Side-chain swaps in a minibinder for a peptidase A2 domain

The target is a peptidase A2 domain-containing protein from an Acidobacteriota bacterium.

Target sequence: MKSFLAAGDMAYSLTFDRLIGYDNGRSGIEVDVELRLSDAQVGFKAKIDTGASFCIFSREYGERLGIKIEDGFLKSFLTPTGSFQAYGHWVTLVVDILEFDSQVFFSREEGFFPNVLGRQGWLDRIQLAIVDHKGSLFVSGVDDA

Starting binder, 76 residues: SQIDPDEAYREANKSRSFQGIQDSLISFLENNSATPEQKAEIKSYFLVQYNYMDNKYGIKDPKQIEDSKRIMELLQ

Every structure and every effect on binding described here is a computer prediction, not a measurement.

Compared with the starting binder, our first incumbent, the Y45I mutant shows a loss of predicted affinity. Y45, on the binder's third helix, lies against target F73 and Q103. Isoleucine keeps F73 but no longer reaches Q103, and probably offers the phenylalanine a poorer surface than an aromatic ring does.

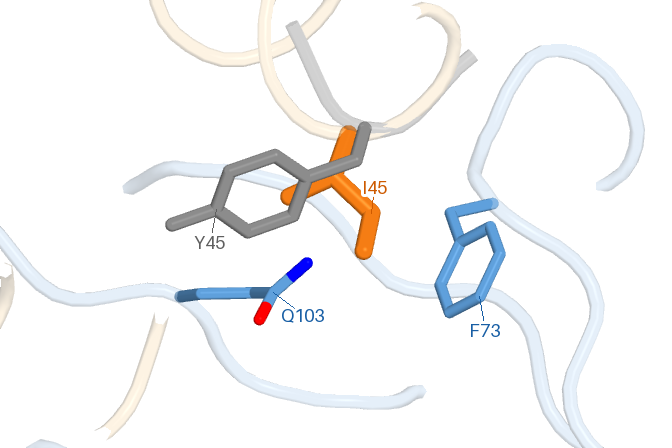
Y45I beside target F73 and Q103, with the old side chain in gray, the new one in orange and target residues in blue. Here and below, any dashes link polar atoms that lie close in one sampled model; a bond that most other predictions lack is treated as absent in the text.

The A8M form is predicted to perform far better than the incumbent, and takes its place. Neither alanine nor methionine at this first-helix position makes a lasting contact with the target. Binder E41 now rests against target F73, but it did so with Y45I too, so the contacts don't explain the gain.

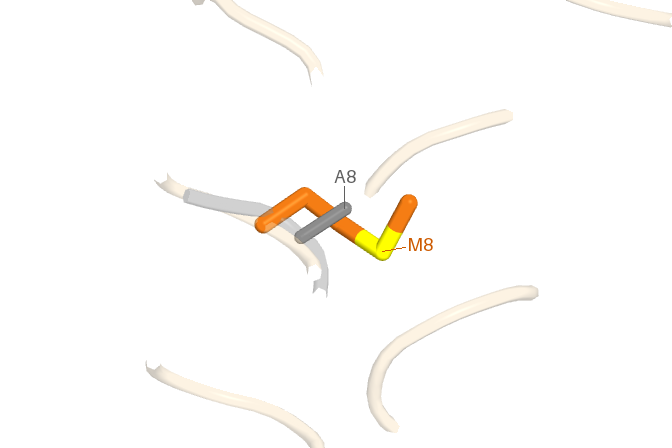
A8M, with no target residue close enough to draw.

Here Y9K sharply lowers predicted binding. Y9, also on the first helix, leans on target F73, and with lysine the binder has no reliable placement. A flexible, charged chain is likely a poor substitute for ring-against-ring packing.

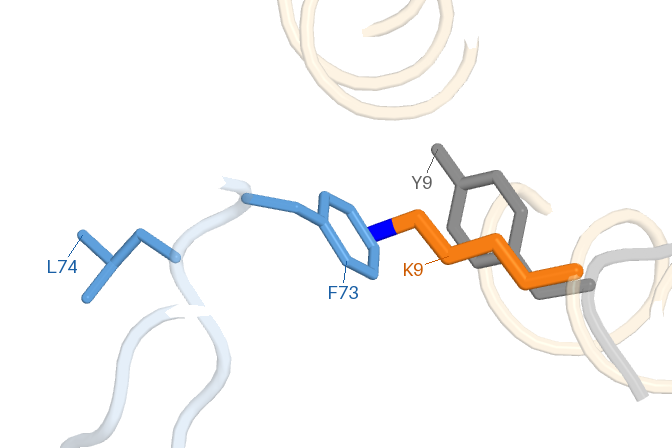
Y9K laid onto the earlier pose, near target F73 and L74.

With Y45L/Y52N, the modeled interaction is badly undermined. Besides removing another ring from target F73, this mutant shortens the well-connected Y52 on the third helix. That tyrosine nestles against target L37, W90, V91 and D101 and hydrogen-bonds to T92 and D101. Asparagine can hydrogen-bond but lacks the reach and the greasy face. The resulting pose is uncertain, and either swap could be responsible.

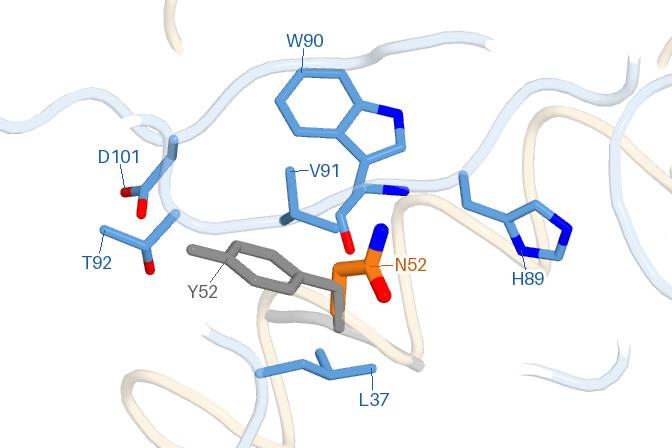
Y52N laid onto the earlier pose, among target L37, W90, V91, T92 and D101.

The modeled complex suggests that M8A/K14R/S24Q/L25M greatly loosens binding relative to the incumbent. None of the original residues holds on to the target. The mutant docks differently, with R14 forming a salt bridge to target E99, and Q24 and M25 on the second helix meeting target W90. New contacts need not mean a better complex. Undoing A8M may account for some of the loss, though it isn't isolated here.

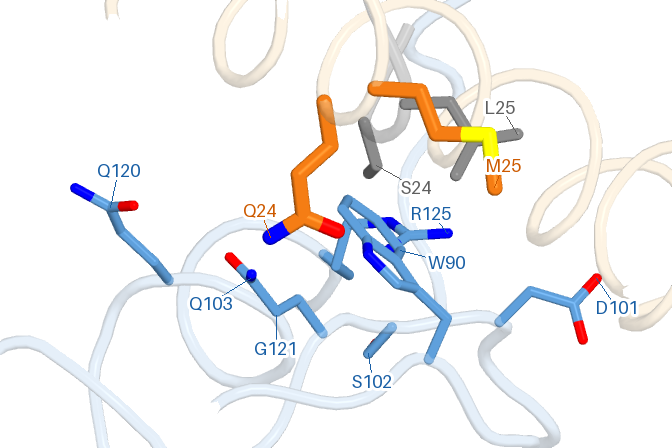
S24Q/L25M with the old binder laid onto the new pose, near target W90, D101 and Q103.

Next to the incumbent, the binder carrying Q49H/Y52N shows a large loss of predicted affinity. On the third helix, H49 touches target W90 just as glutamine did, but N52 keeps none of the tyrosine's contacts. The pose shifts, and binder I21 and R16 lose their hold on target W90 and D144, respectively. Losing Y52 is the likelier cause.

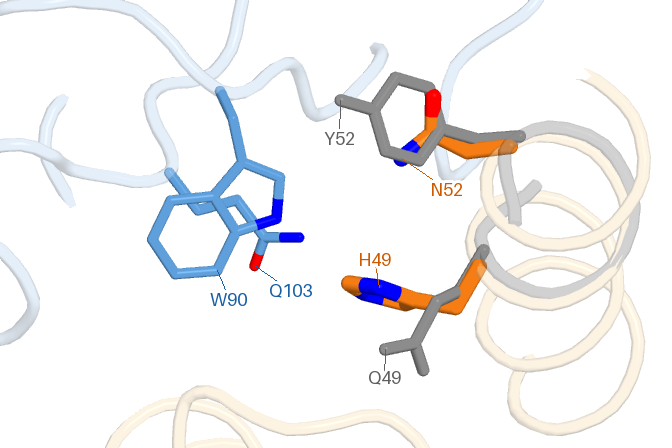
Q49H/Y52N with the old binder laid onto the new pose, beside target W90 and Q103.

The I21V/E41D/V48S/Y57W form performs worse than the incumbent in the prediction. The shorter V21, on the second helix, lets go of target W90, and D41, on the third, only grazes target F73. S48 trades valine's packing against target G72 and W90 for a hydrogen bond to the W90 backbone, while W57 preserves tyrosine's packing and hydrogen bond with target D101. Thinner coverage of the target's aromatic patch plausibly explains the drop.

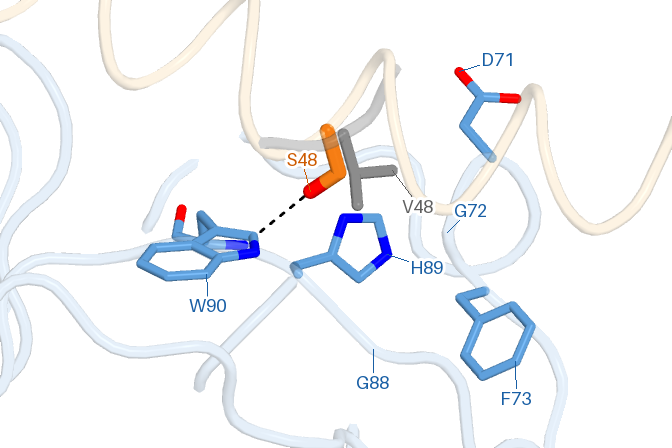
V48S beside target G72, F73, H89 and W90.

Y9Q lowers predicted binding steeply. Like lysine, glutamine takes away the ring that meets target F73 and leaves the docking uncertain. Since glutamine is neutral, the earlier loss was probably about more than charge.

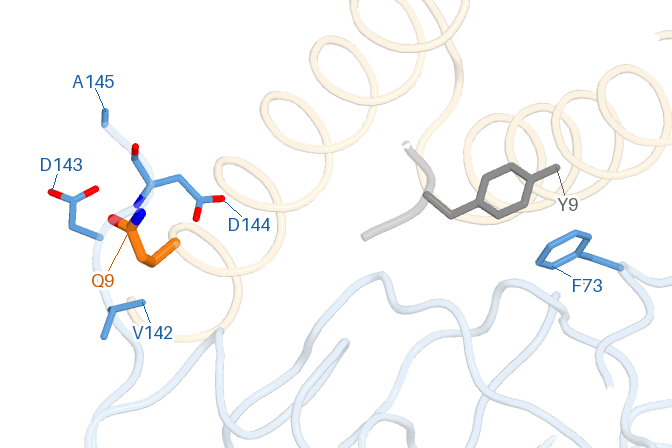
Y9Q laid onto the earlier pose, near target F73 and V142 through A145.

Under Y45V/V48H/Q49F/Y52K, the predicted interaction is severely weakened. These swaps rebuild the face of the third helix that covers target G72, F73, W90 and the site around T92. No trustworthy pose emerges. New rings at 48 and 49 apparently cannot make up for the lost tyrosines, although the individual effects can't be separated.

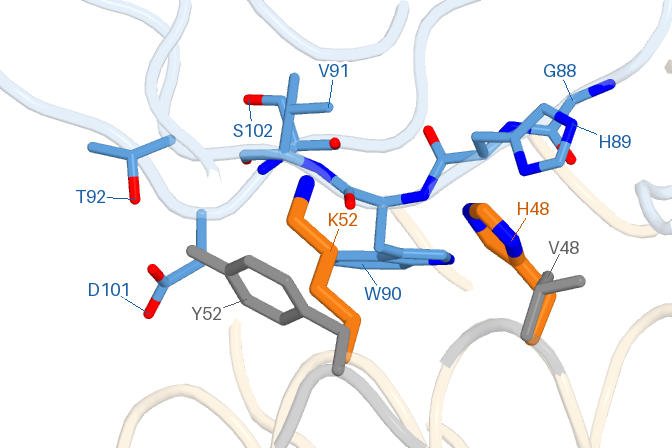
V48H/Y52K laid onto the earlier pose, along target G88 to T92 and D101.

The model suggests that R10H/R16Q/Q49D/K56M binds much more loosely than the incumbent, with no dependable pose. Binder R10 only brushes target Q120, and Q49 touches target W90. R16, in the loop after the first helix, forms a salt bridge with target D144 and hydrogen-bonds to the D124 backbone. K56, on the third helix, pairs with target D101 and hydrogen-bonds to T92. Removing positive charges and adding a negative one likely suits this acidic surface poorly.

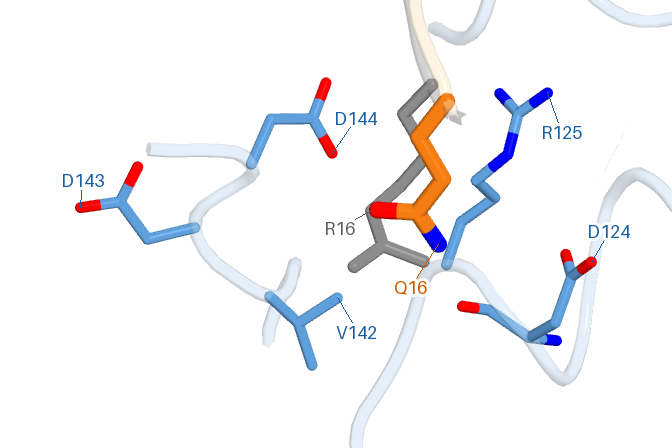
R16Q laid onto the earlier pose, near target D124, R125 and D144.

Compared with the incumbent, D6Q/Y9W shows a steep fall in predicted affinity. Binder D6, on the first helix, had a salt bridge with target K75. Glutamine instead touches target F73 and hydrogen-bonds to the L74 backbone. W9 still meets F73, but binder E41 loses that contact and V48 leaves target G72. The missing charge pair, the bulkier ring or both may be to blame.

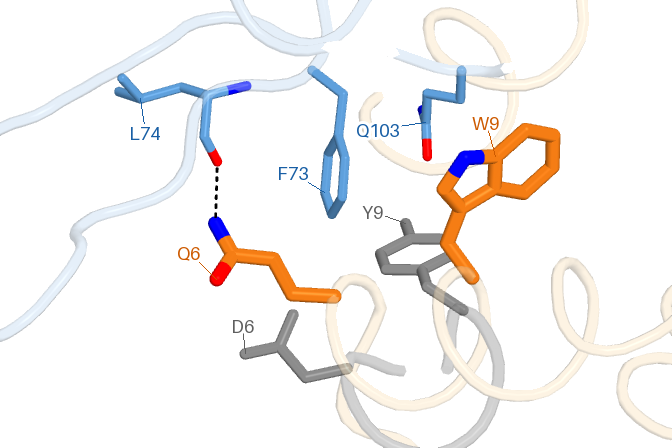
D6Q/Y9W with the old binder laid onto the new pose, beside target F73, L74 and Q103.

The K14R form is predicted to perform on a par with the incumbent, which stays. Lysine at this first-helix position has no steady partner, and arginine only skims target D124. Keeping the same charge at the rim of the interface seems to matter little.

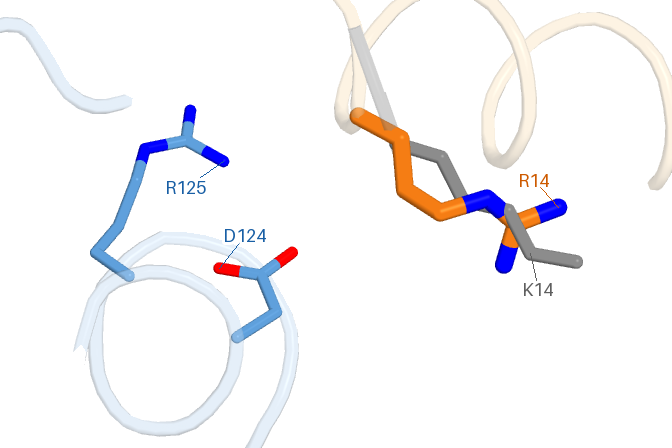
K14R near target D124 and R125.

Here R10Y/R16F/Q49R/Y52W lowers computed binding by a wide margin. Y10 gains a hydrogen bond to target R119 and rests on Q120, and R49 stays against target W90. F16 still touches target R125 but gives up the bonds to D124 and D144. W52 reaches target W90 and D101, yet loses L37, V91 and the hydrogen bonds to T92 and D101. This suggests that a large ring alone cannot do the tyrosine's job.

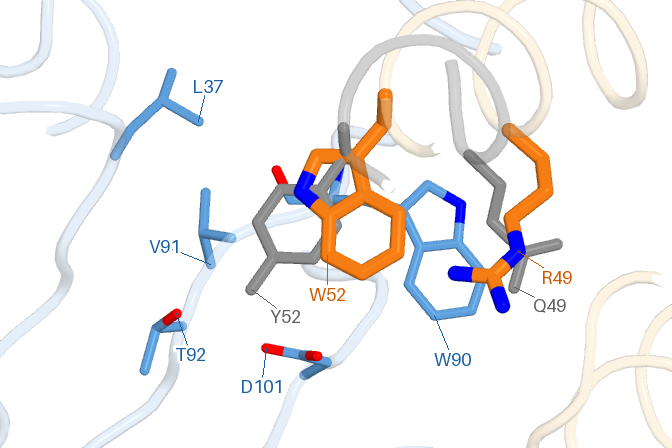
Q49R/Y52W among target L37, W90, V91, T92 and D101.

With Y57K, the predicted interaction is heavily undermined. Y57, on the third helix, lies against target D101 and hydrogen-bonds to it. Lysine might look a natural partner for aspartate, but it makes no lasting contact, and neighboring binder K56 loses its bond to target T92. Tryptophan kept the D101 contacts earlier, so a rigid ring with a hydrogen-bond donor seems to fit better than a mobile charge.

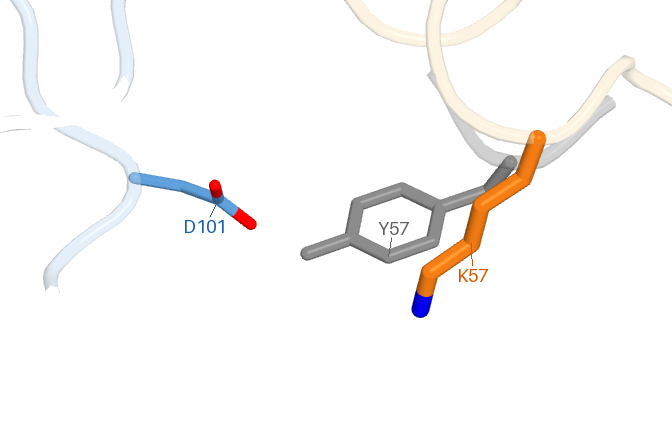
Y57K beside target D101.

The modeling suggests that R16E/Q49W/Y52Q/Y57M loosens binding greatly versus the incumbent. The mutant puts an acid where arginine paired with target D144, adds bulk beside target W90 and strips both tyrosines from around target D101. Any of these could hurt, and the pose is too uncertain to say which does.

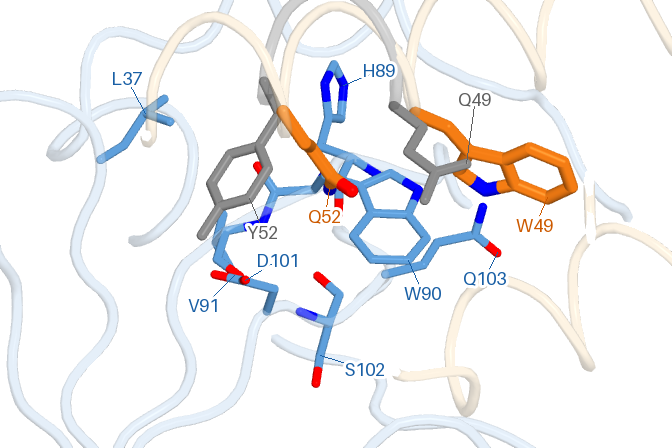
Q49W/Y52Q laid onto the earlier pose, near target L37, W90, V91 and D101.

Relative to the incumbent, the binder carrying Y9W/Y52I shows a large loss of predicted affinity and no convincing pose. Position 9 again puts a bigger ring next to target F73. Isoleucine at 52 is hydrophobic, but its side chain cannot hydrogen-bond to target T92 or D101. Both swaps may contribute.

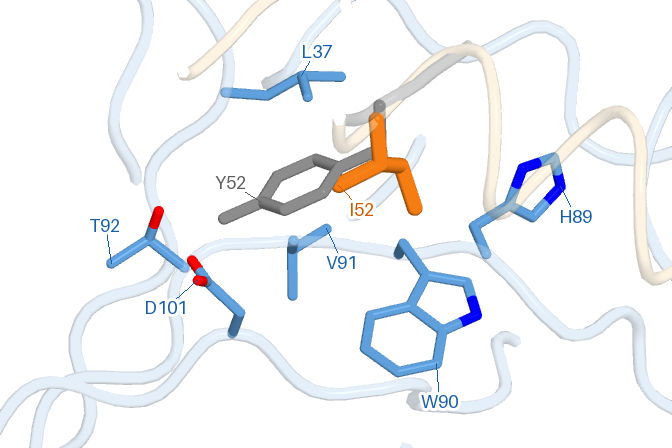
Y52I laid onto the earlier pose, among target L37, W90, V91, T92 and D101.

The K14R/S27D/F28H/Q49A form is expected to perform better than the incumbent, and replaces it. R14 skims target D124 and R125, while D27 and H28 on the second helix make no steady target contact. A49 still touches target W90 despite its size. Along the first helix, binder R10 settles against target Q120, and N13 gains hydrogen bonds to target Q103 and R125. The smaller residue at 49 may let the binder seat differently, but no swap can be singled out, and K14R alone made little difference.

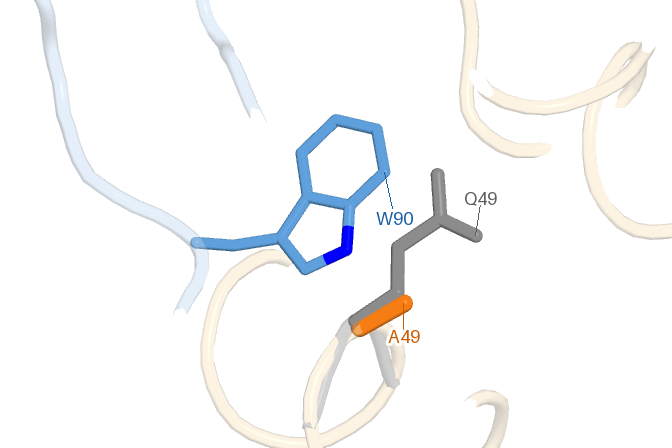
Q49A beside target W90.

Here S15A/M53Y raises predicted binding, and the mutant becomes the incumbent. Position 15, in the loop, only grazes target R125 with either side chain. On the third helix, M53 touched target W90, whereas Y53 lies against target D101, and binder Y45 and V48 pick up contacts with W90. Another tyrosine beside D101 is a plausible source of the gain, though it isn't tested without S15A.

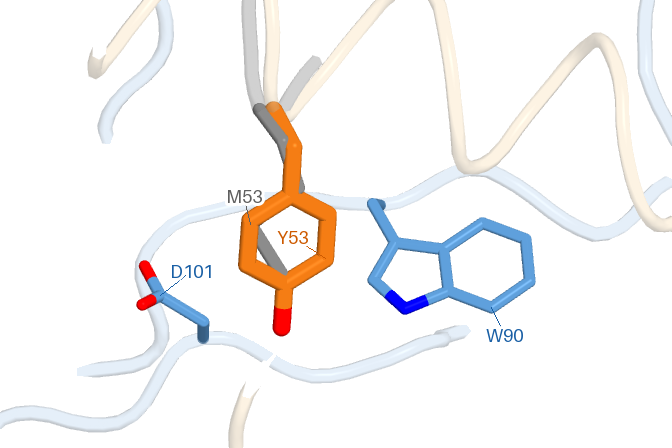
M53Y beside target W90 and D101.

The best design overall carries A8M/K14R/S15A/S27D/F28H/Q49A/M53Y. It has a confidently modeled interface and is predicted to bind far better than the starting binder.

Final sequence: SQIDPDEMYREANRARSFQGIQDSLIDHLENNSATPEQKAEIKSYFLVAYNYYDNKYGIKDPKQIEDSKRIMELLQ

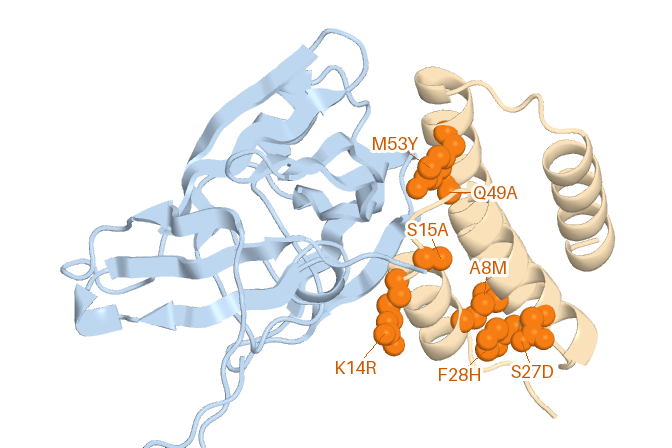
The final complex, with the target in pale blue, the binder in pale orange and side chains that differ from the start as orange spheres.

The predictions favor a binder that covers the target's aromatic residues F73 and W90 and surrounds its D101. For F73, that means tyrosines at binder positions 9 and 45, with E41 alongside. For W90, it means compact hydrophobic side chains, namely I21, V48 and A49, together with Y45 and Y52. Binder Y52 appears central, combining nonpolar packing with hydrogen bonds to target T92 and D101, and every mutant that replaces it fares far worse, though always alongside other swaps. Binder Y53, K56 and Y57 complete the setting for D101.

At the edges, the favored design keeps an acid at binder position 6 for target K75, asparagine at 13 for target Q103, Q120 and R125, and arginine at 16 near target V142 and D144. Methionine at 8 is favored despite having no steady target contact. The predictions argue against trading the interface tyrosines for flexible or aliphatic side chains, assuming that a bigger ring will fit, or giving up established salt bridges for new contacts elsewhere.